The site on this SAM-dependent methyltransferase poses a mixed chemical problem. Nonpolar side chains lie among charged groups and exposed loop backbone, so a nanobody must cover the greasy patches without leaving buried polar atoms short of partners.

Target sequence: MIHLTARLRHVADLIPSCQSMADIGTDHAYLPLFLLEKGKVQWAIASDIHKGPLERARAHLKGQEKGGNIELRLGGGLSPLEVGEVDGIVMAGMGGLMMRDILEADFPKAQSLSWLVLQPQNHVAELKQYLAGHHFMIMQEDMVMEDRRLYEMMLVKPGAMKEISLLEGEIGVTENYRQHPLFHEHLRRLIRKRDFLIQGVAEDTDNERNRRRREKALEEKKRLEAFL

Starting nanobody: QVQLVESGGGMVQPGGSLRLSCAASGFTFSEAIMSWVRRAPGKGPEWVSVIIPDEDRTSYADSVEGRFTISRDNAKNTLYLQMNSLKPEDTALYYCARIIKDNFTKTFYWGQGTQVTVSS

The predicted pose of the binder on its target:
């Protein structure tokens, strides 16, 4: 039985039942193997731009009953995939701007997917803003606390949604996120980020750029507090 | 009812060119994701190229990038594949495909294919 970290288990929970998926930037193929064992998918691709991670995945799969249902491929981003091979992809544990760049670099292939599950390590709001502005819909959002770090992930599909601001992307755009047990903790962390900015800028207030940044942070803090 | 009819295949020498066409009906062509797929003798399907409605942006398999160009004419409901600098390994039955995504799965509609043979 494959044991996933809390982060990867929450990623797995967002993945819809389907025929096939690709794990982009795989970690020992833990996630696709878990999905196969649960019957959530029937076949998977696990890829990485580097040979080392793939050799570790190959070694891990050798002793696994479902390992024959996973194909390993060398290649970065979407390049190892053909259109139509998989229903959806996972990108987990990489930066949000890298995810954006991967999707934009092969936008037609990305748009051919039925779903994407994304777990960006940073630049979450920028990624959400890109998705909303480029014919992707954010269907669900989730978060989990692990070792005092709040991890965020999302289920995405091609489609139209309202464009969003960076603040809206930070807060979250789905009802399930706003009803999440960790939502208030998430807001408190966003408010704390504004508090640190306001204090730093207040010590150098004779700069028009810094004055505008302080005013923006104060306005955003008020909007965040209204959710509490 | 979705119908896709490919044409324009034939025999050509290495380095030559061909232009494939696909007549489409039974759906809103201008809003569809369209693709070319090929099947070489004794092999399974291989994706070649895709074109999407968003500004007709395109993507290509590495093996054909720089040599093949996918395009479409929405007024004629026709998909095209311009194939230049053809190689023997391009020999295949070429299919026009429409990709439909429903919920979290996908469905393909295929034409009957048109044969391209590249040999000296």
């Amino acid at each position: 039985m494959i044991h996933l970290t809390a982060r990867l288990r929450h990623v797995a929970d967002l993945i819809p039942s389907c025929q096939s998926m690709a794990d982009i930037g795989t970690d020992h193929a833990y996630l696709p193997l878990f999905l196969l064992e649960k019957g959530k998918v029937q076949w998977a691709i696990a890829s990485d731009i580097h040979k080392g991670p793939l050799e570790r995945a190959r070694a891990h799969l050798k002793g696994q009953e479902k390992g024959g249902n996973i194909e390993l491929r060398l290649g970065g981003g979407l390049s190892p995939l053909e259109v139509g091979e998989v229903d959806g992809i996972v990108m987990a544990g990489m930066g949000g701007l890298m995810m954006r760049d991967i999707l934009e670099a092969d936008f037609p292939k990305a748009q051919s997917l039925s779903w994407l599950v994304l777990q960006p390590q940073n630049h979450v709001a920028e990624l959400k803003q890109y998705l909303a502005g480029h014919h992707f819909m954010i269907m669900q959002e989730d978060m989990v606390m692990e070792d005092r770090r709040l991890y965020e992930m999302m289920l995405v599909k091609p489609g139209a949604m309202k464009e969003i601001s960076l603040l809206e992307g930070e807060i979250g755009v789905t009802e399930n996120y706003r009803q999440h047990p960790l939502f208030h903790e998430h807001l408190r962390r966003l408010i704390r980020k504004r508090d640190f900015l306001i204090q730093g800028v207040a010590e150098d207030t004779d700069n028009e750029r810094n004055r505008r940044r302080r005013e923006k942070a104060l306005e955003e803090k008020k909007r965040l507090e209204a959710f509490l | 009812q979705v119908q896709l009819v490919e044409s324009g295949g034939g025999m050509v020498q290495p380095g030559g060119s061909l232009r494939l066409s696909c007549a489409a009906s039974g759906f809103t062509f201008s809003e569809a994701i369209m693709s070319w797929v090929r099947r070489a003798p004794g092999k399974g399907p291989e994706w070649v190229s895709v074109i999407i409605p968003d500004e007709d942006r395109t993507s290509y398999a590495d093996s054909v990038e720089g040599r093949f160009t996918i395009s479409r004419d929405n007024a004629k409901n026709t998909l095209y594949l311009q194939m230049n600098s053809l190689k023997p390994e391009d020999t295949a039955l070429y299919y026009c495909a429409r990709i439909i995504k429903d919920n979290f799965t996908k469905t393909f509609y295929w034409g009957q294919g048109t044969q391209v043979t590249v040999s000296s």

Every structure and binding outcome here comes from computational prediction, and none is measured in the lab. Residues are numbered sequentially along each chain, not by an antibody scheme.

## Round 1: S59N

What happens when S59N puts a larger polar side chain in the nanobody's CDR2?

Result: The variant scores far below the starting design. S59 hydrogen-bonds to target D106 and rests against target P108, whereas the asparagine variant cannot be placed reliably. The longer amide may not fit the same space.

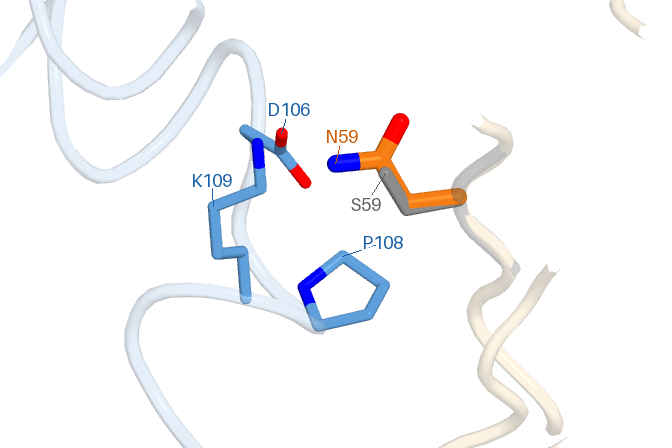
S59N overlaid on the earlier pose near target D106, P108 and K109, with the old side chain gray, the new one orange and target residues blue. Here and below, any dashes link polar atoms that lie close in one sampled model; only those that persist from model to model count as bonds in the text.

## Round 2: F104T

How does F104T, which trades a CDR3 aromatic ring for a small polar group, fare?

Result: It is a much poorer predicted binder than the start. The binder's F104 lies against target P16, W115 and L155, and with threonine no convincing complex emerges. Threonine is probably too small to cover this hydrophobic patch.

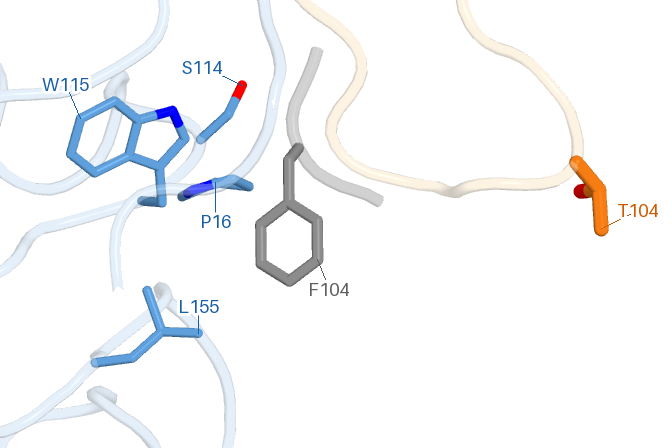
F104T overlaid on the earlier pose, beside target P16, W115 and L155.

## Round 3: S59G

What does S59G, which removes a CDR2 side chain altogether, do?

Result: It comes out behind the start in the prediction. Glycine has no hydroxyl to offer target D106, and the binding mode becomes uncertain. With both a larger and a smaller residue trailing, serine's reach seems well matched to this spot.

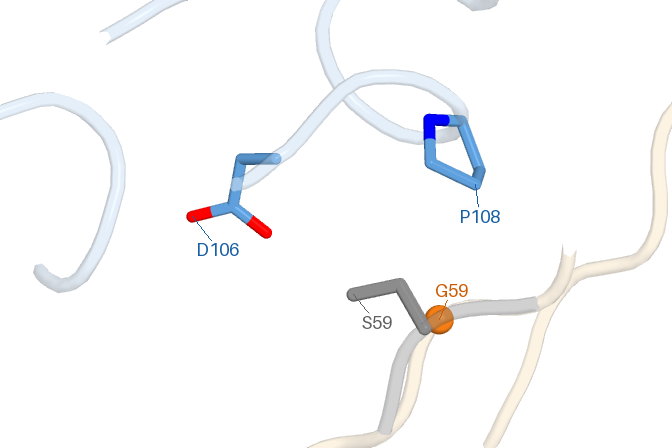
S59G with target D106 and P108.

## Round 4: N103Q

Does lengthening a CDR3 amide by one carbon, with N103Q, matter?

Result: The mutation is predicted to be strongly deleterious relative to the start. N103 only grazes target S114 and K157, yet the glutamine variant has no dependable placement. Such light contacts do not explain the size of the drop.

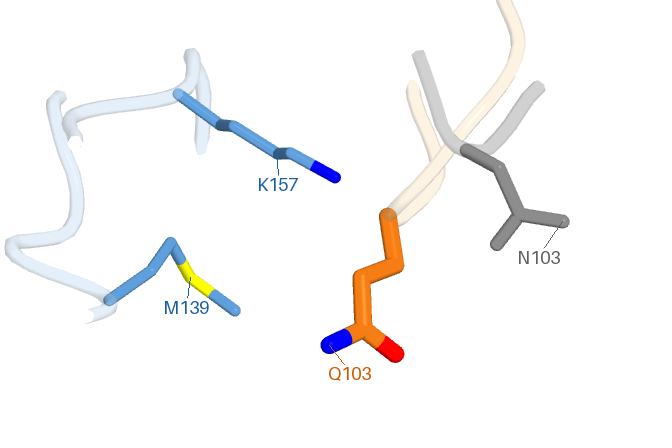
N103Q with target M139 and K157.

## Round 5: F104L

What about F104L, which makes this CDR3 position aliphatic?

Result: It scores far below the start. Phenylalanine's contacts with target P16, W115 and L155 give way to an uncertain pose. Since leucine is also hydrophobic, the patch probably favors the size and flat face of a ring.

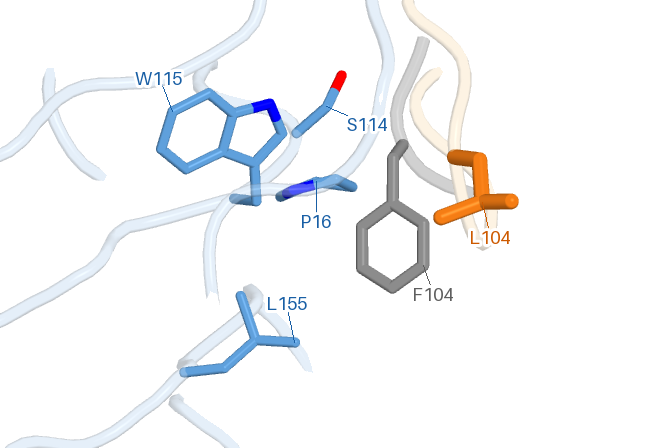
F104L overlaid on the earlier pose, beside target P16, W115 and L155.

## Round 6: R57N

How does the design respond to R57N, which makes a charged CDR2 residue short and neutral?

Result: It comes out far behind the start in the prediction. R57 forms a salt bridge with target E104 and leans on target F107. Asparagine lacks both the charge and the length, which may be why the model finds no trustworthy arrangement.

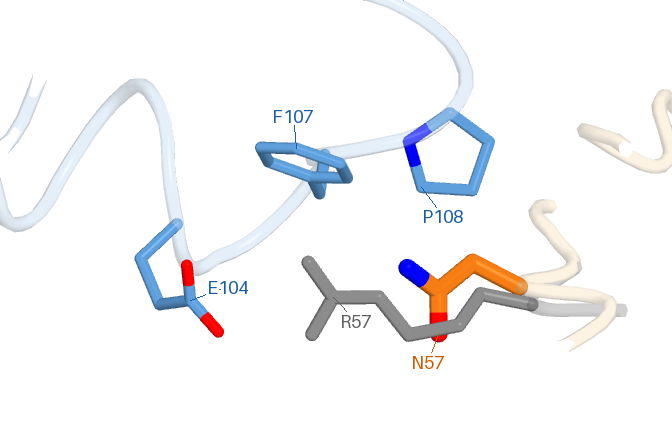
R57N overlaid on the earlier pose, near target E104, F107 and P108.

## Round 7: R57F

What if the same position becomes aromatic, with R57F?

Result: This is a much poorer predicted binder than the start. A ring could in principle meet target F107, but it cannot pair with target E104, and the pose is unresolved. Bulk alone apparently does not replace arginine.

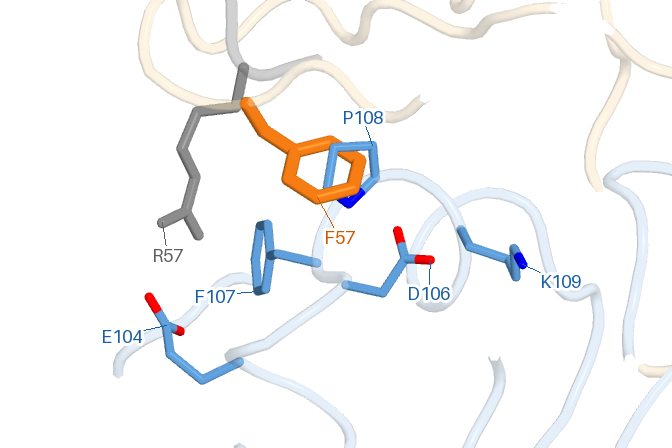
R57F overlaid on the earlier pose, near target E104, D106, F107 and P108.

## Round 8: I33Y

What is the effect of I33Y, a larger side chain in CDR1?

Result: It scores below the start. I33 sits at the rim, just brushing target Q111 and S112, and with tyrosine the docking is uncertain. The ring may be hard to accommodate, though the contacts do not establish that.

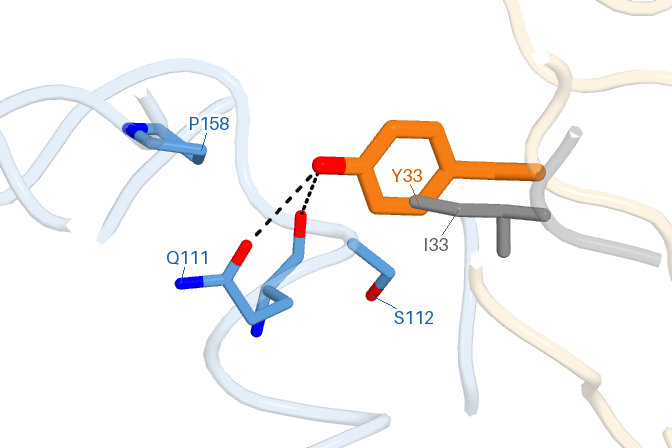
I33Y with target Q111, S112 and P158.

## Round 9: K106T

What follows when K106T replaces a long, charged CDR3 side chain with a short one bearing a hydroxyl?

Result: It is a far better predicted binder than the start and becomes the best design so far. Lysine makes a salt bridge with target D87 and hydrogen-bonds to the backbone of target G84 and V86. Threonine instead makes a backbone hydrogen bond with D87 and a hydrogen bond to target S114.

Next door, binder T105 gains contact with target C18 and D87, while binder D54 loses touch with target H135. The shorter residue may let CDR3 settle closer to the target, outweighing the lost ion pair.

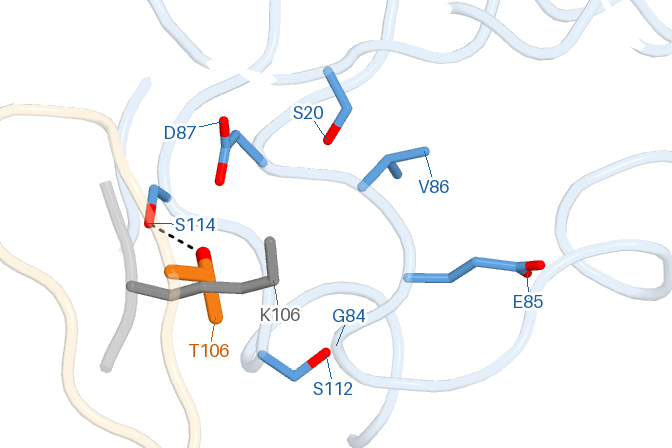
K106T with target G84, V86, D87 and S114.

## Round 10: T106P

With K106T carried forward, how does T106P, a rigid ring at that position, compare?

Result: It scores far below the threonine design. Proline touches target D87 but makes neither of threonine's hydrogen bonds. Binder T105 loses its new contacts, and binder K101 loses a hydrogen bond to the backbone of target L113. Having no backbone NH or hydroxyl, proline probably disrupts the loop's polar network.

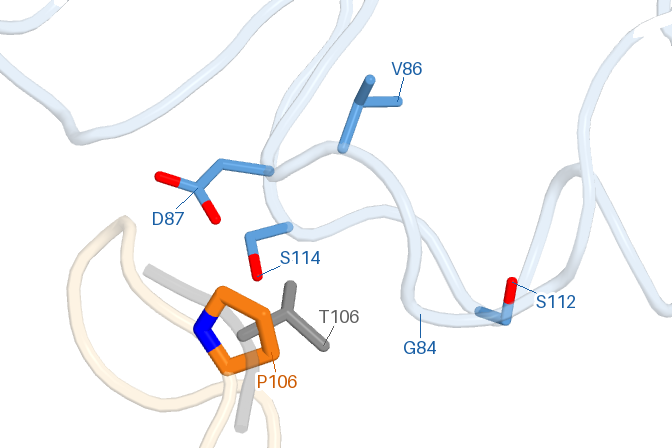
T106P with target V86, D87 and S114.

## Round 11: D54I

What does D54I, an acidic-to-hydrophobic swap in CDR2, do to the K106T design?

Result: It comes out ahead in the prediction and is carried forward. Aspartate contacts only target F107, while isoleucine also reaches target Q111 and H135. A nonpolar side chain plausibly suits these ring surfaces better than a carboxylate, which is costly to remove from water.

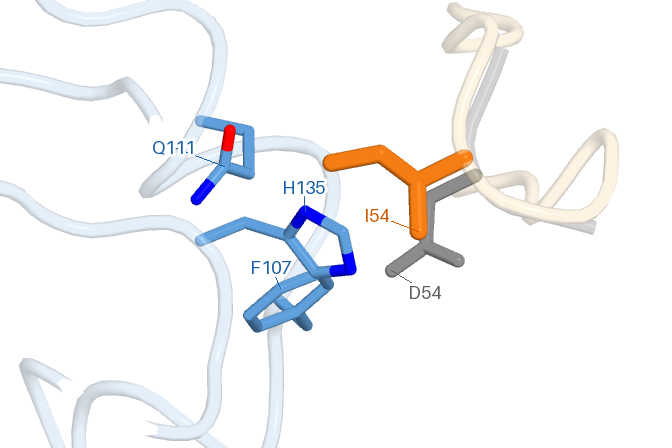
D54I with target F107, Q111 and H135.

## Round 12: F108P

With K106T and D54I in place, what does F108P in CDR3 change?

Result: It is predicted to be about neutral, and the best design so far keeps F108. Either residue contacts target G84, and in the variant binder I99 also meets target V83. The aromatic ring seems dispensable here.

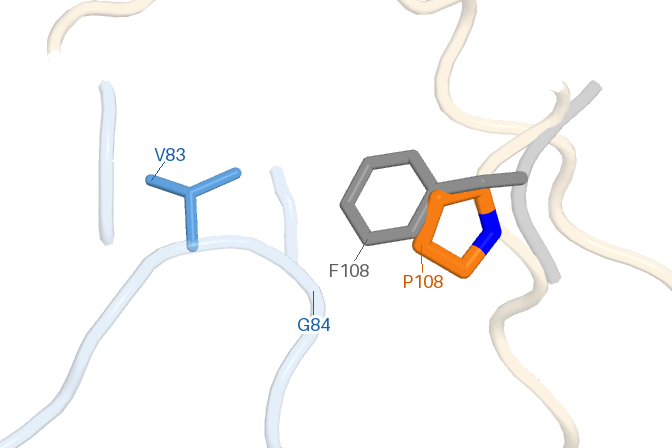
F108P with target V83 and G84.

## Round 13: R57E

How does reversing a CDR2 charge with R57E play out?

Result: It scores far below the best design so far. Arginine's salt bridge to target E104 is no longer possible, and no reliable complex is predicted. Repulsion may contribute, but neutral replacements also fare badly, which points to the loss of arginine's long, positive side chain.

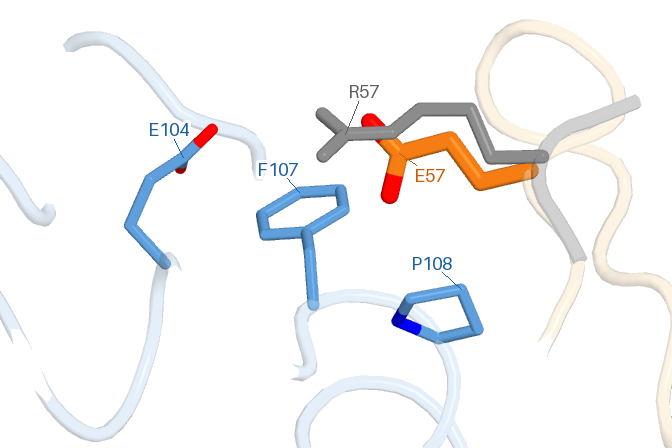
R57E overlaid on the earlier pose, near target E104, F107 and P108.

## Round 14: I52L

Does moving a methyl branch in CDR2, with I52L, make a difference?

Result: It is a poorer predicted binder than the best design so far. Leucine keeps isoleucine's contacts with target F107, P108 and Q111, and binder F108 picks up target V83. However, binder I54 loses target F107 and Q111, suggesting that the altered shape disturbs its neighbor's fit.

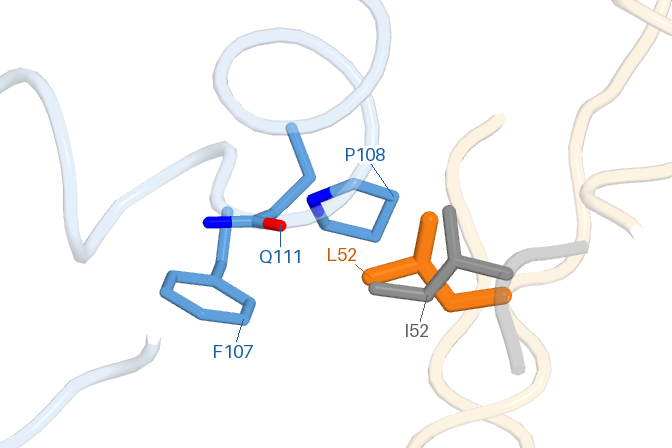
I52L with target F107, P108 and Q111.

## What this target wants

The best design overall carries K106T and D54I. It is a far better predicted binder than the start, with a confidently modelled interface.

Final nanobody: QVQLVESGGGMVQPGGSLRLSCAASGFTFSEAIMSWVRRAPGKGPEWVSVIIPIEDRTSYADSVEGRFTISRDNAKNTLYLQMNSLKPEDTALYYCARIIKDNFTTTFYWGQGTQVTVSS

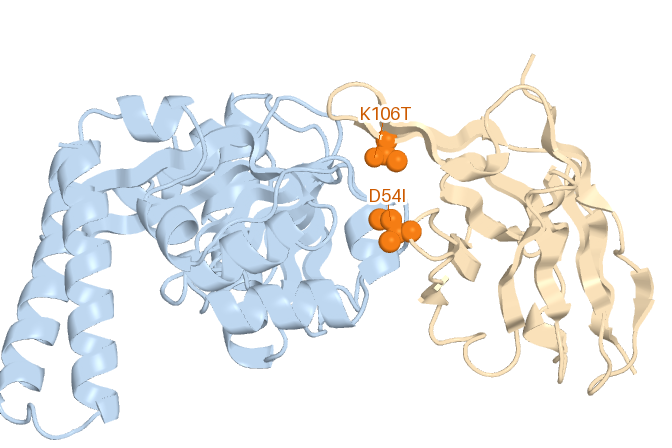
The final complex, with the target pale blue, the binder pale orange and its mutated side chains I54 and T106 as orange spheres.

In CDR2, the predictions favor isoleucines at 52 and 54 against target F107 and Q111. Beside them, they favor arginine at 57 for target E104 and a small serine at 59 for target D106. Binder W47 and V50 cover target V83, though neither is varied here.

In CDR3, they favor an aromatic F104 on target P16 and W115, asparagine at 103, and a short, hydrogen-bonding threonine at 106 facing target D87 and S114. Binder K101 and T105 add hydrogen bonds involving backbone, while position 108 tolerates proline.

The changes to avoid in the binder, by these predictions, are losing the positive charge at 57 or the ring at 104, resizing 59, and placing proline at 106 or tyrosine at 33. Even the conservative I52L and N103Q are disfavored, so shape appears to matter alongside chemical class.